# Designing an antibody Fv against the PLEKHM1 RUN domain

The target is the RUN domain of mouse Pleckstrin homology domain-containing family M member 1.

Target sequence: TSEDGDANTMCSALEAVFIHGLHAKHIRAEAGGKRKKHTHQKALPQPVFWPLLKAITHRHIVSDLEHLVFINTDVGRCRAWLRLALNDGLMECYLKLLLQEPARLCEYYQPTALLRDAEEAEFLLSFLQGLTSLSFELSYKSA

Starting Fv, numbered sequentially along each chain (H: heavy, L: light; target residues take no prefix): VH: QITLKESGPTLVKPTQTLTLTCTVSGFSLTDYYVHWIRQPPGKALEWLGVIFLHGGTDYNAAFMSRLTITKDNSKNQVVLTMNNMDPVDTATYYCARTTIMRRLLQYWGQGTLVTVSS VL: DIQMTQSPSSLSASVGDRVTITCKASQDITFLLAWYQQKPGKAPKLLIYDSKKLQTGVPDRFSGSGYGTDFTFTISSLQPEDIATYFCQQALEYPLTFGQGTKLEIK

Here is the predicted structure of the unmutated complex.
């Protein structure tokens, strides 16, 4: 299905998976960028896993995402990436590739992270395999 | 309906430059990647290259010295230019579409046979 | 570059037979393998992706399996309209590379 409510819940859940247990050096106040009058609030720490996604994604796909006109933050690029991966049915594939490289996981994640827990990661992969009959047409080009 | 169609000369002399145009319909070149692939008669398919959304390209190393792929998003056209043609370059040339993340050639043009002969 | 080696190069079978074609990758490509059908004078048609998933509209007599480097394509009961050349493609990385093809004929 492509229902917006369920799909947005899926994207939020996947984002939480990638955020869980990120090393502190990858948690910073990037969302909203510099202080602006119409987005005024103190910037909250925003987990940024864009460097991780860049490391596992073909560089020309990365370049295309970095050229999206209406997405100006790395958090926004992470969200666009997740939507593209779901649209193309590749979320499981990318997760498998990531889990096959423990050194990269160690670089980005604390030992307690969900992605570094073999049992939890296997459960996540099994869940994603169950989604293969679904199709997604998520909008990814707008903030 | 998604379509791709190759057009251009069907006969080229050795040393000349081949220019082929892929005209697409039913989708935007700002949303999908277009590839060029060729098939010599009776032989395997050979991937030539791809053009990405922002205009960057990736080429098969065997051809990259004489191969250029460009596009015009507003005209729905992707153009293949191959310099210094040789009779061994005789093949059917196809354009095909993939999504951004998947390298699956789901939609193909009908192909155009290009013969390189004196 | 990832080389794809396909066998057999040609195959003759009777209607109703089970037909098997194999494809071997020169390095681990996980499940990122596609199978195509190409009839004479026509562009290739995608049949199977991700090693075993059927493309929409493809009859279920076609199937695929494999992971890593060794992949298998099967037609469970050959039909006259299945006369074609079949080839695999790795979808892991550029350059995209293809098996040399298997020409399938009816006895």
């Amino acid at each position: 299905t492509s229902e917006d409510g369920d799909a947005n819940t899926m994207c939020s859940a996947l984002e939480a998976v990638f955020i869980h247990g990120l090393h502190a050096k990858h948690i910073r106040a990037e969302a909203g960028g510099k202080r602006k009058k119409h987005t005024h609030q103190k910037a909250l720490p925003q987990p940024v896993f864009w460097p991780l996604l860049k490391a596992i994604t073909h560089r020309h796909i990365v370049s295309d995402l970095e050229h999206l006109v209406f997405i100006n933050t790395d958090v926004g690029r992470c969200r666009a990436w997740l939507r593209l991966a779901l649209n193309d049915g590749l979320m499981e594939c990318y997760l498998k590739l990531l889990l096959q490289e423990p050194a990269r996981l160690c670089e980005y994640y604390q030992p307690t992270a969900l992605l570094r827990d073999a049992e939890e990661a296997e459960f996540l992969l099994s869940f994603l395999q169950g989604l293969t009959s679904l199709s997604f047409e998520l909008s990814y080009k707008s903030a | 309906q998604i379509t791709l169609k190759e057009s251009g000369p069907t006969l080229v002399k050795p040393t000349q430059t081949l220019t082929l145009t892929c005209t697409v319909s039913g989708f935007s070149l700002t949303d999908y990647y277009v590839h060029w692939i060729r098939q010599p008669p009776g032989k395997a398919l050979e991937w030539l290259g791809v053009i990405f959304l922002h205009g960057g390209t990736d080429y098969n190393a065997a051809f990259m010295s004489r191969l250029t792929i460009t596009k015009d998003n507003s005209k729905n056209q992707v153009v293949l230019t191959m310099n210094n043609m040789d009779p061994v370059d005789t093949a059917t040339y196809y354009c095909a579409r993939t999504t951004i993340m998947r390298r699956l050639l789901q939609y193909w043009g009908q192909g155009t046979l290009v013969t390189v002969s004196s | 570059d990832i080389q794809m080696t396909q066998s057999p190069s040609s195959l003759s079978a009777s209607v109703g037979d089970r037909v098997t074609i194999t494809c071997k990758a020169s390095q681990d490509i996980t499940f990122l393998l596609a199978w195509y059908q190409q009839k004479p004078g026509k562009a290739p048609k995608l049949l199977i992706y991700d090693s075993k998933k059927l493309q929409t509209g493809v009859p279920d007599r076609f199937s695929g399996s494999g992971y890593g480097t060794d992949f298998t394509f099967t037609i469970s009961s050959l039909q006259p309209e299945d006369i074609a050349t079949y080839f695999c493609q790795q979808a892991l990385e550029y350059p995209l590379t293809f098996g040399q093809g298997t020409k399938l004929e009816i006895k």

Every structure and binding effect here is a computer prediction rather than a measurement.

## CDR-H3 and the surrounding loops

Q: Would changing H:arginine 102 to serine, H:arginine 103 to methionine and L:serine 51 to alanine hurt how this binder sticks to the target?

A: No, likely no real effect is the prediction, so the starting design remains the template, the best design so far. H:Ser102 gives up the arginine's hydrogen bonds to the backbone of Asp88 and Gly89 but still rests against Leu90. H:Met103 settles against His58, which the arginine only grazes, perhaps offsetting that loss. Position L:51 makes no lasting contact either way.

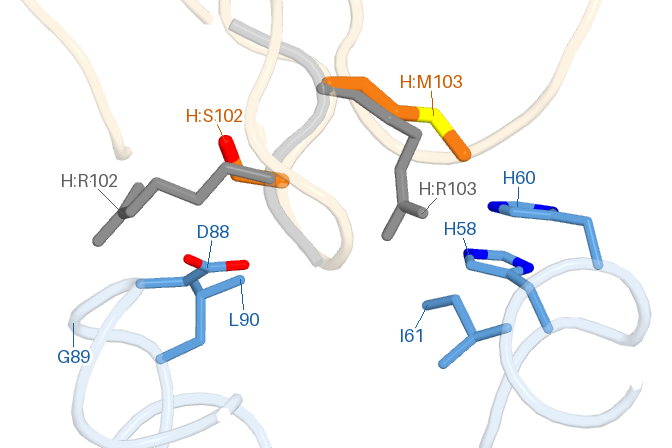
H:arginine 102 to serine and H:arginine 103 to methionine, with old side chains gray, new ones orange, and target residues including His58, Asp88 and Leu90 blue. The close-ups each come from a single predicted structure, whose polar contacts are dashed; a bond that most other predictions lack is treated as absent in the text.

Q: Does changing H:leucine 104 to aspartate, L:threonine 30 to arginine and L:lysine 52 to asparagine make this a weaker binder?

A: No, predicted binding is essentially unchanged, and the template stays. Positions H:104 and L:52 do not engage the target before or after, and L:Arg30 merely brushes Leu97, as the threonine does.

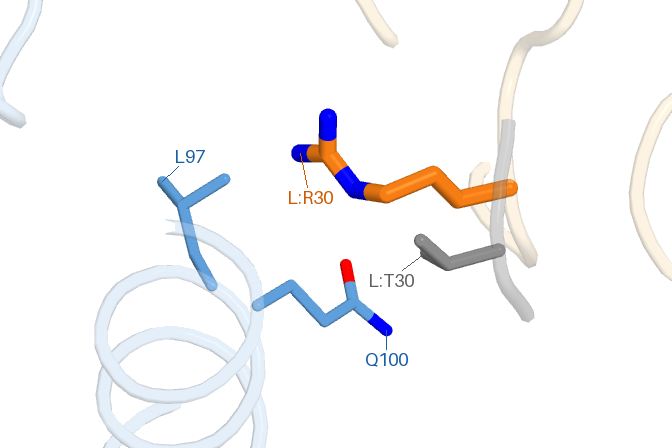
L:threonine 30 to arginine, with target Leu97 and Gln100.

Q: Does changing H:threonine 99 to arginine, H:isoleucine 100 to valine and H:leucine 105 to phenylalanine make the association less stable?

A: No, it is predicted to become more stable, and this candidate becomes the template. Where H:Thr99 offers Asp88 a hydrogen bond, the long, positive H:Arg99 lies against it and forms a salt bridge. H:Val100 keeps Ile61 and Leu84, loses Tyr140 and adds a backbone hydrogen bond to Asp88, while H:Phe105 has no steady partner on the target. The charge pair is a plausible cause, but the three changes arrive together.

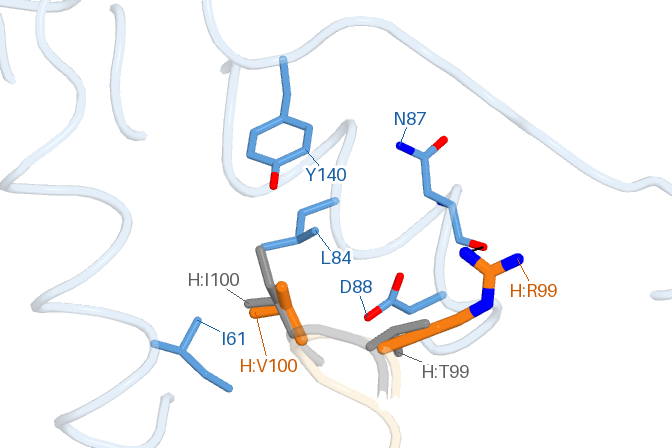
H:threonine 99 to arginine and H:isoleucine 100 to valine, with target Ile61, Leu84, Asp88 and Tyr140.

Q: Does changing H:tyrosine 33 to lysine, H:histidine 54 to aspartate and H:methionine 101 to valine improve binding, or is it a liability?

A: It is predicted to be a large liability, and the candidate is dropped. Its placement on the target is too uncertain to read, so we can only reason from the template. There, H:Tyr33 and H:His54 both hydrogen-bond to Asp64, and H:Met101 nestles among Ile61, Trp81, Leu84, Ala85 and Tyr94. An aspartate might repel Asp64, and valine may be too short for that hydrophobic patch, but we cannot apportion the blame.

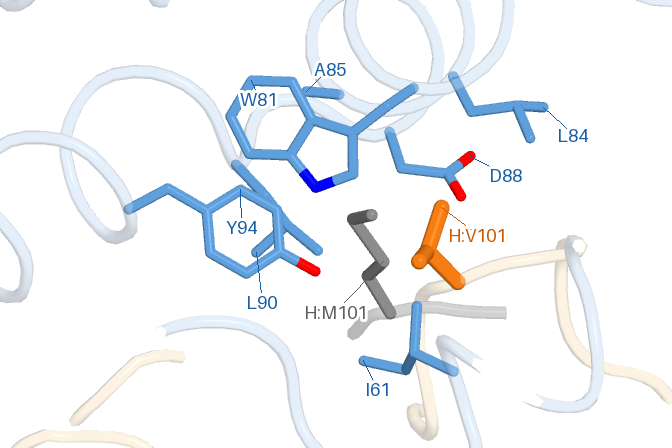
H:methionine 101 to valine, with target Ile61, Trp81, Leu84, Ala85 and Tyr94.

Q: Would changing H:arginine 103 to leucine, H:leucine 104 to aspartate and L:threonine 30 to arginine hurt the binder's grip?

A: No, little effect is expected, and the template stands. H:Leu103 loses faint contacts with His58 and His60, and H:104 remains uninvolved. L:Arg30 now leans on Leu97, a contact the threonine lacks, yet the set brings no net gain.

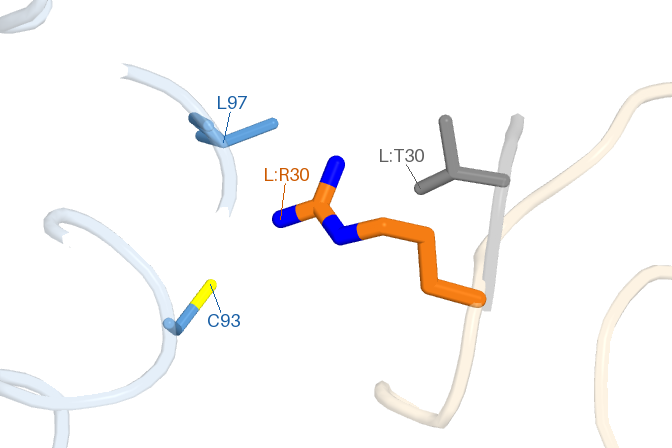
L:threonine 30 to arginine, with target Cys93 and Leu97.

Q: Does changing H:valine 100 to isoleucine make this a weaker binder?

A: No, a slightly stronger one by prediction, and it becomes the template. Restoring isoleucine keeps the contacts with Ile61, Leu84 and Asp88, and the extra carbon extends the side chain to Tyr140. This change comes alone, so the credit is its own, probably through fuller hydrophobic packing. It also suggests that valine is not the source of the earlier gain.

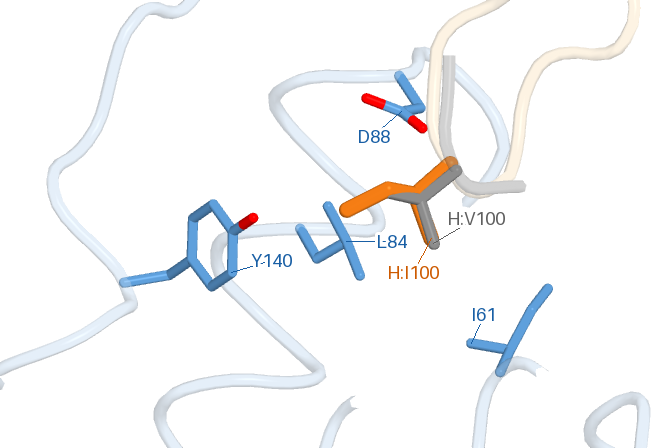
H:valine 100 to isoleucine, with target Ile61, Leu84, Asp88 and Tyr140.

## CDR-L2 and the Leu84 patch

Q: Does changing L:serine 51 to alanine, L:lysine 52 to tyrosine and L:glutamine 55 to lysine make the association less stable?

A: Yes, it is computed to be slightly less stable, so the template is kept. None of these positions holds on to the target, before or after. Nearby, His58 loses its contact with L:Tyr94 and gains hydrogen bonds with H:Arg103 and the L:Leu92 backbone. These mixed shifts do not explain the decline.

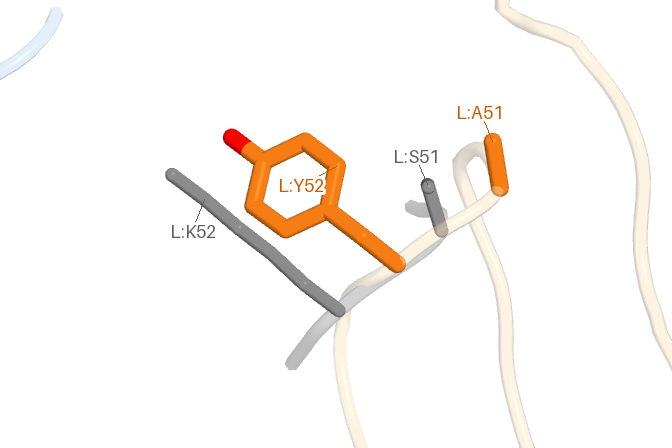
L:serine 51 to alanine and L:lysine 52 to tyrosine, with no target residue near enough to draw.

Q: Does changing H:isoleucine 100 to tryptophan improve binding, or is it a liability?

A: Neither; it is predicted to be neutral, and isoleucine stays. The large ring retains Leu84 and Tyr140 but trades Ile61 for Asp64 and Leu65, while the backbone bond to Asp88 survives. The site appears to accept bulk without rewarding it.

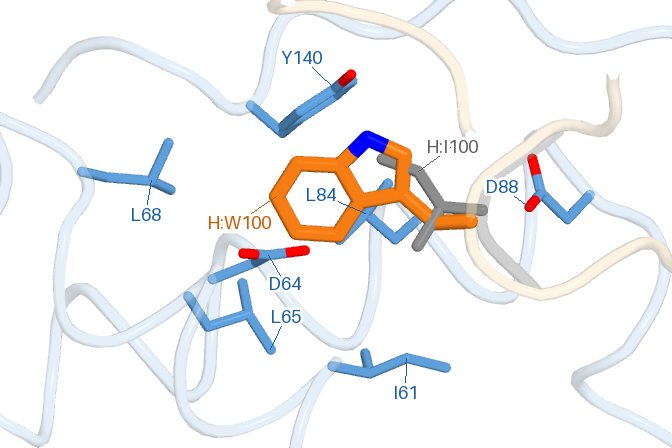
H:isoleucine 100 to tryptophan, with target Ile61, Asp64, Leu65, Leu84 and Tyr140.

## Around target His58, His60 and Ile61

Q: Would changing H:aspartate 58 to glutamine hurt how the binder sticks?

A: Yes, it is predicted to hurt, and the aspartate stays. H:Asp58 only skims the target's His58, and glutamine makes no steady contact at all. Other contacts shift too, with L:Tyr94 leaving His58 and L:Leu32 leaving Cys93. A carboxylate may suit the neighboring histidine better than a neutral amide does, so even a faint contact deserves care.

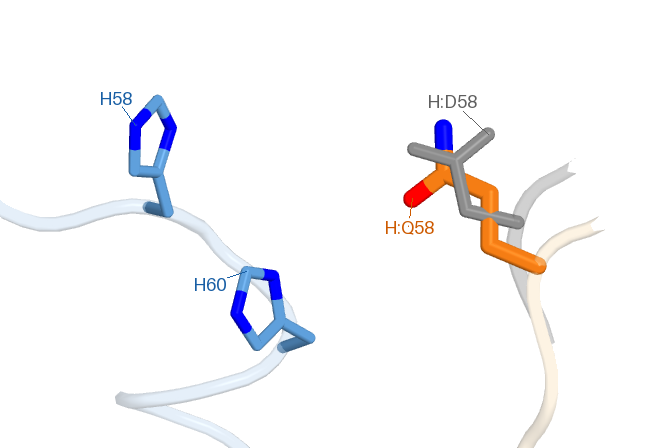
H:aspartate 58 to glutamine, with target His58 and His60.

Q: Does changing H:isoleucine 100 to valine, L:threonine 30 to lysine and L:glutamine 55 to lysine make this a weaker binder?

A: No, modelled binding is about the same, and nothing is carried forward. Valine again falls short of Tyr140, L:Lys30 lies along Leu97, and L:55 stays out of contact. A small loss and a small gain in packing may cancel.

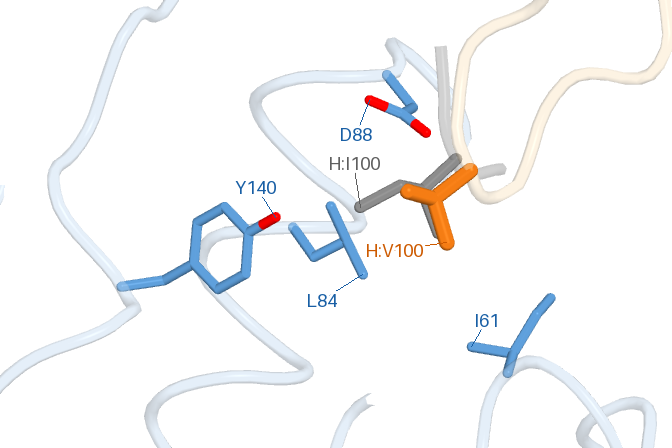
H:isoleucine 100 to valine, with target Ile61, Leu84, Asp88 and Tyr140.

Q: Does changing H:phenylalanine 52 to tyrosine make the association less stable?

A: Yes, the predicted association is less stable, so phenylalanine remains. Tyrosine keeps His60 and even adds His58, and new hydrogen bonds appear elsewhere. However, packing is lost between H:Arg102 and Leu90, L:Phe31 and Cys93, and L:Tyr94 and His58. Perhaps making room for the hydroxyl nudges the whole binder away from a better fit.

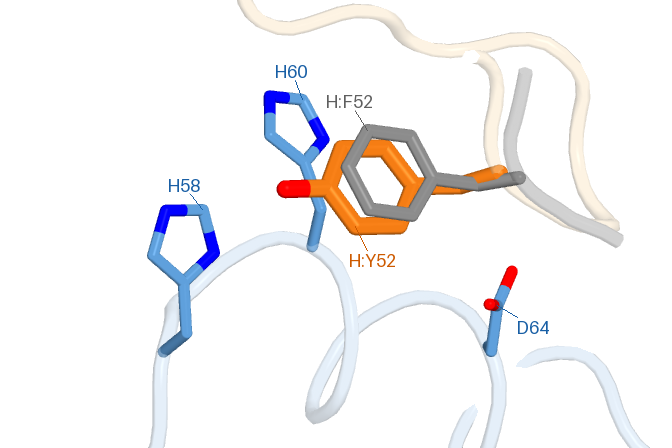
H:phenylalanine 52 to tyrosine, with target His58, His60 and Asp64.

## The light chain and the Cys93 helix

Q: Does changing L:threonine 30 to isoleucine, L:serine 51 to alanine and L:lysine 52 to tyrosine improve binding, or is it a liability?

A: It slightly improves predicted binding, and all three changes enter the template. L:Thr30 hardly reaches Cys93 and Leu97, whereas isoleucine sits against both, matching a nonpolar side chain to a nonpolar surface. The other two make no steady contact and also appear in the slightly worse candidate carrying L:Lys55. That points toward L:Ile30, although it is never tested alone.

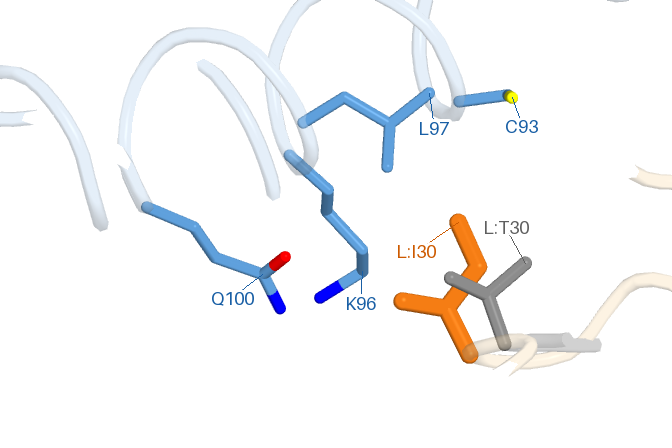
L:threonine 30 to isoleucine, with target Cys93, Lys96, Leu97 and Gln100.

## The heavy chain at Asp64, Asp88 and Lys141

Q: Would changing H:threonine 30 to glutamine, H:histidine 54 to lysine and H:arginine 99 to histidine hurt the binder's hold?

A: Yes, it is expected to hurt, and the template stays. H:Gln30 preserves the backbone hydrogen bond to Lys141. H:Lys54 keeps its backbone bond to Asp64 but loses the histidine's side-chain bonds to His60, Ser63 and Asp64. H:His99, shorter and mostly uncharged, still touches Asp88 but forfeits the salt bridges that arginine makes in this template with Asp88 and Glu137. Either loss could contribute.

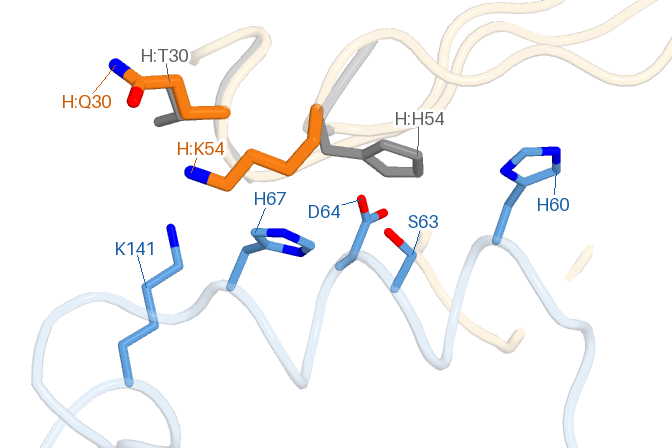
H:histidine 54 to lysine and H:threonine 30 to glutamine, with target His60, Ser63, Asp64, His67 and Lys141.

Q: Does changing H:aspartate 31 to tyrosine, H:histidine 54 to arginine and H:methionine 101 to phenylalanine make this a weaker binder?

A: No, computed binding is about unchanged, and the template is retained. H:Tyr31 replaces a salt bridge to Lys141 with packing, and H:Phe101 keeps the methionine's contacts while adding Ile61. H:Arg54 sheds the same hydrogen bonds as H:Lys54. This hints that losing H:Arg99 is the greater cost in the previous candidate, unless the new aromatic rings compensate here.

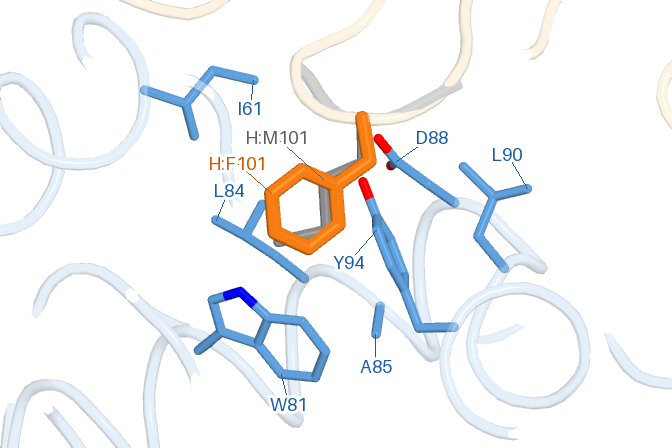
H:methionine 101 to phenylalanine, with target Ile61, Trp81, Leu84, Ala85 and Tyr94.

## The whole interface

The best design overall carries H:Arg99, H:Phe105, L:Ile30, L:Ala51 and L:Tyr52, and is predicted to bind far better than the start.

Final sequence: VH: QITLKESGPTLVKPTQTLTLTCTVSGFSLTDYYVHWIRQPPGKALEWLGVIFLHGGTDYNAAFMSRLTITKDNSKNQVVLTMNNMDPVDTATYYCARTRIMRRLFQYWGQGTLVTVSS VL: DIQMTQSPSSLSASVGDRVTITCKASQDIIFLLAWYQQKPGKAPKLLIYDAYKLQTGVPDRFSGSGYGTDFTFTISSLQPEDIATYFCQQALEYPLTFGQGTKLEIK

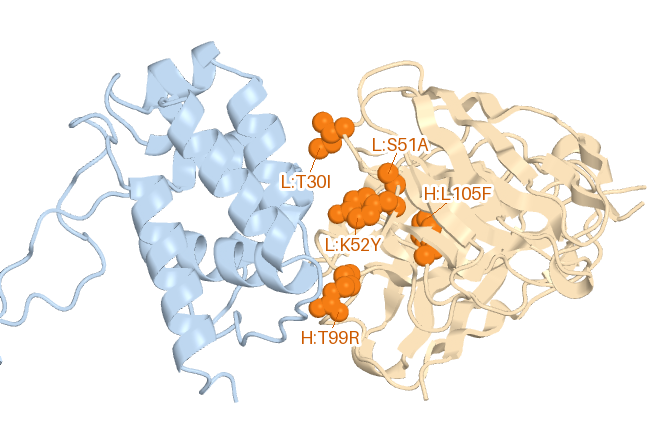
The final complex, with the target pale blue, the binder pale orange and side chains that differ from the start as orange spheres.

So what does this target want? The predictions favor a CDR-H3 built around Asp88, with arginine at H:99 pairing with Asp88 and Glu137, and backbone hydrogen bonds from H:100 through H:102. Beside these, they favor sizeable hydrophobic side chains against Ile61, Trp81 and Leu84. At H:100, isoleucine slightly beats valine and tryptophan adds nothing. At H:101 methionine serves, and phenylalanine appears tolerated.

Along the stretch from His58 to Asp64, the predictions favor keeping H:Phe52 and H:Asp58, with H:Tyr33 and H:His54 supplying hydrogen bonds to Asp64. On the light chain they lean toward a nonpolar L:30 against Cys93 and Leu97, where candidates with arginine or lysine bring no gain.

They disfavor tyrosine at H:52 and glutamine at H:58, and probably the loss of charge at H:99. Above all, they warn against combining lysine at H:33, aspartate at H:54 and valine at H:101, which alters the partners of Asp64 and of the hydrophobic patch at once.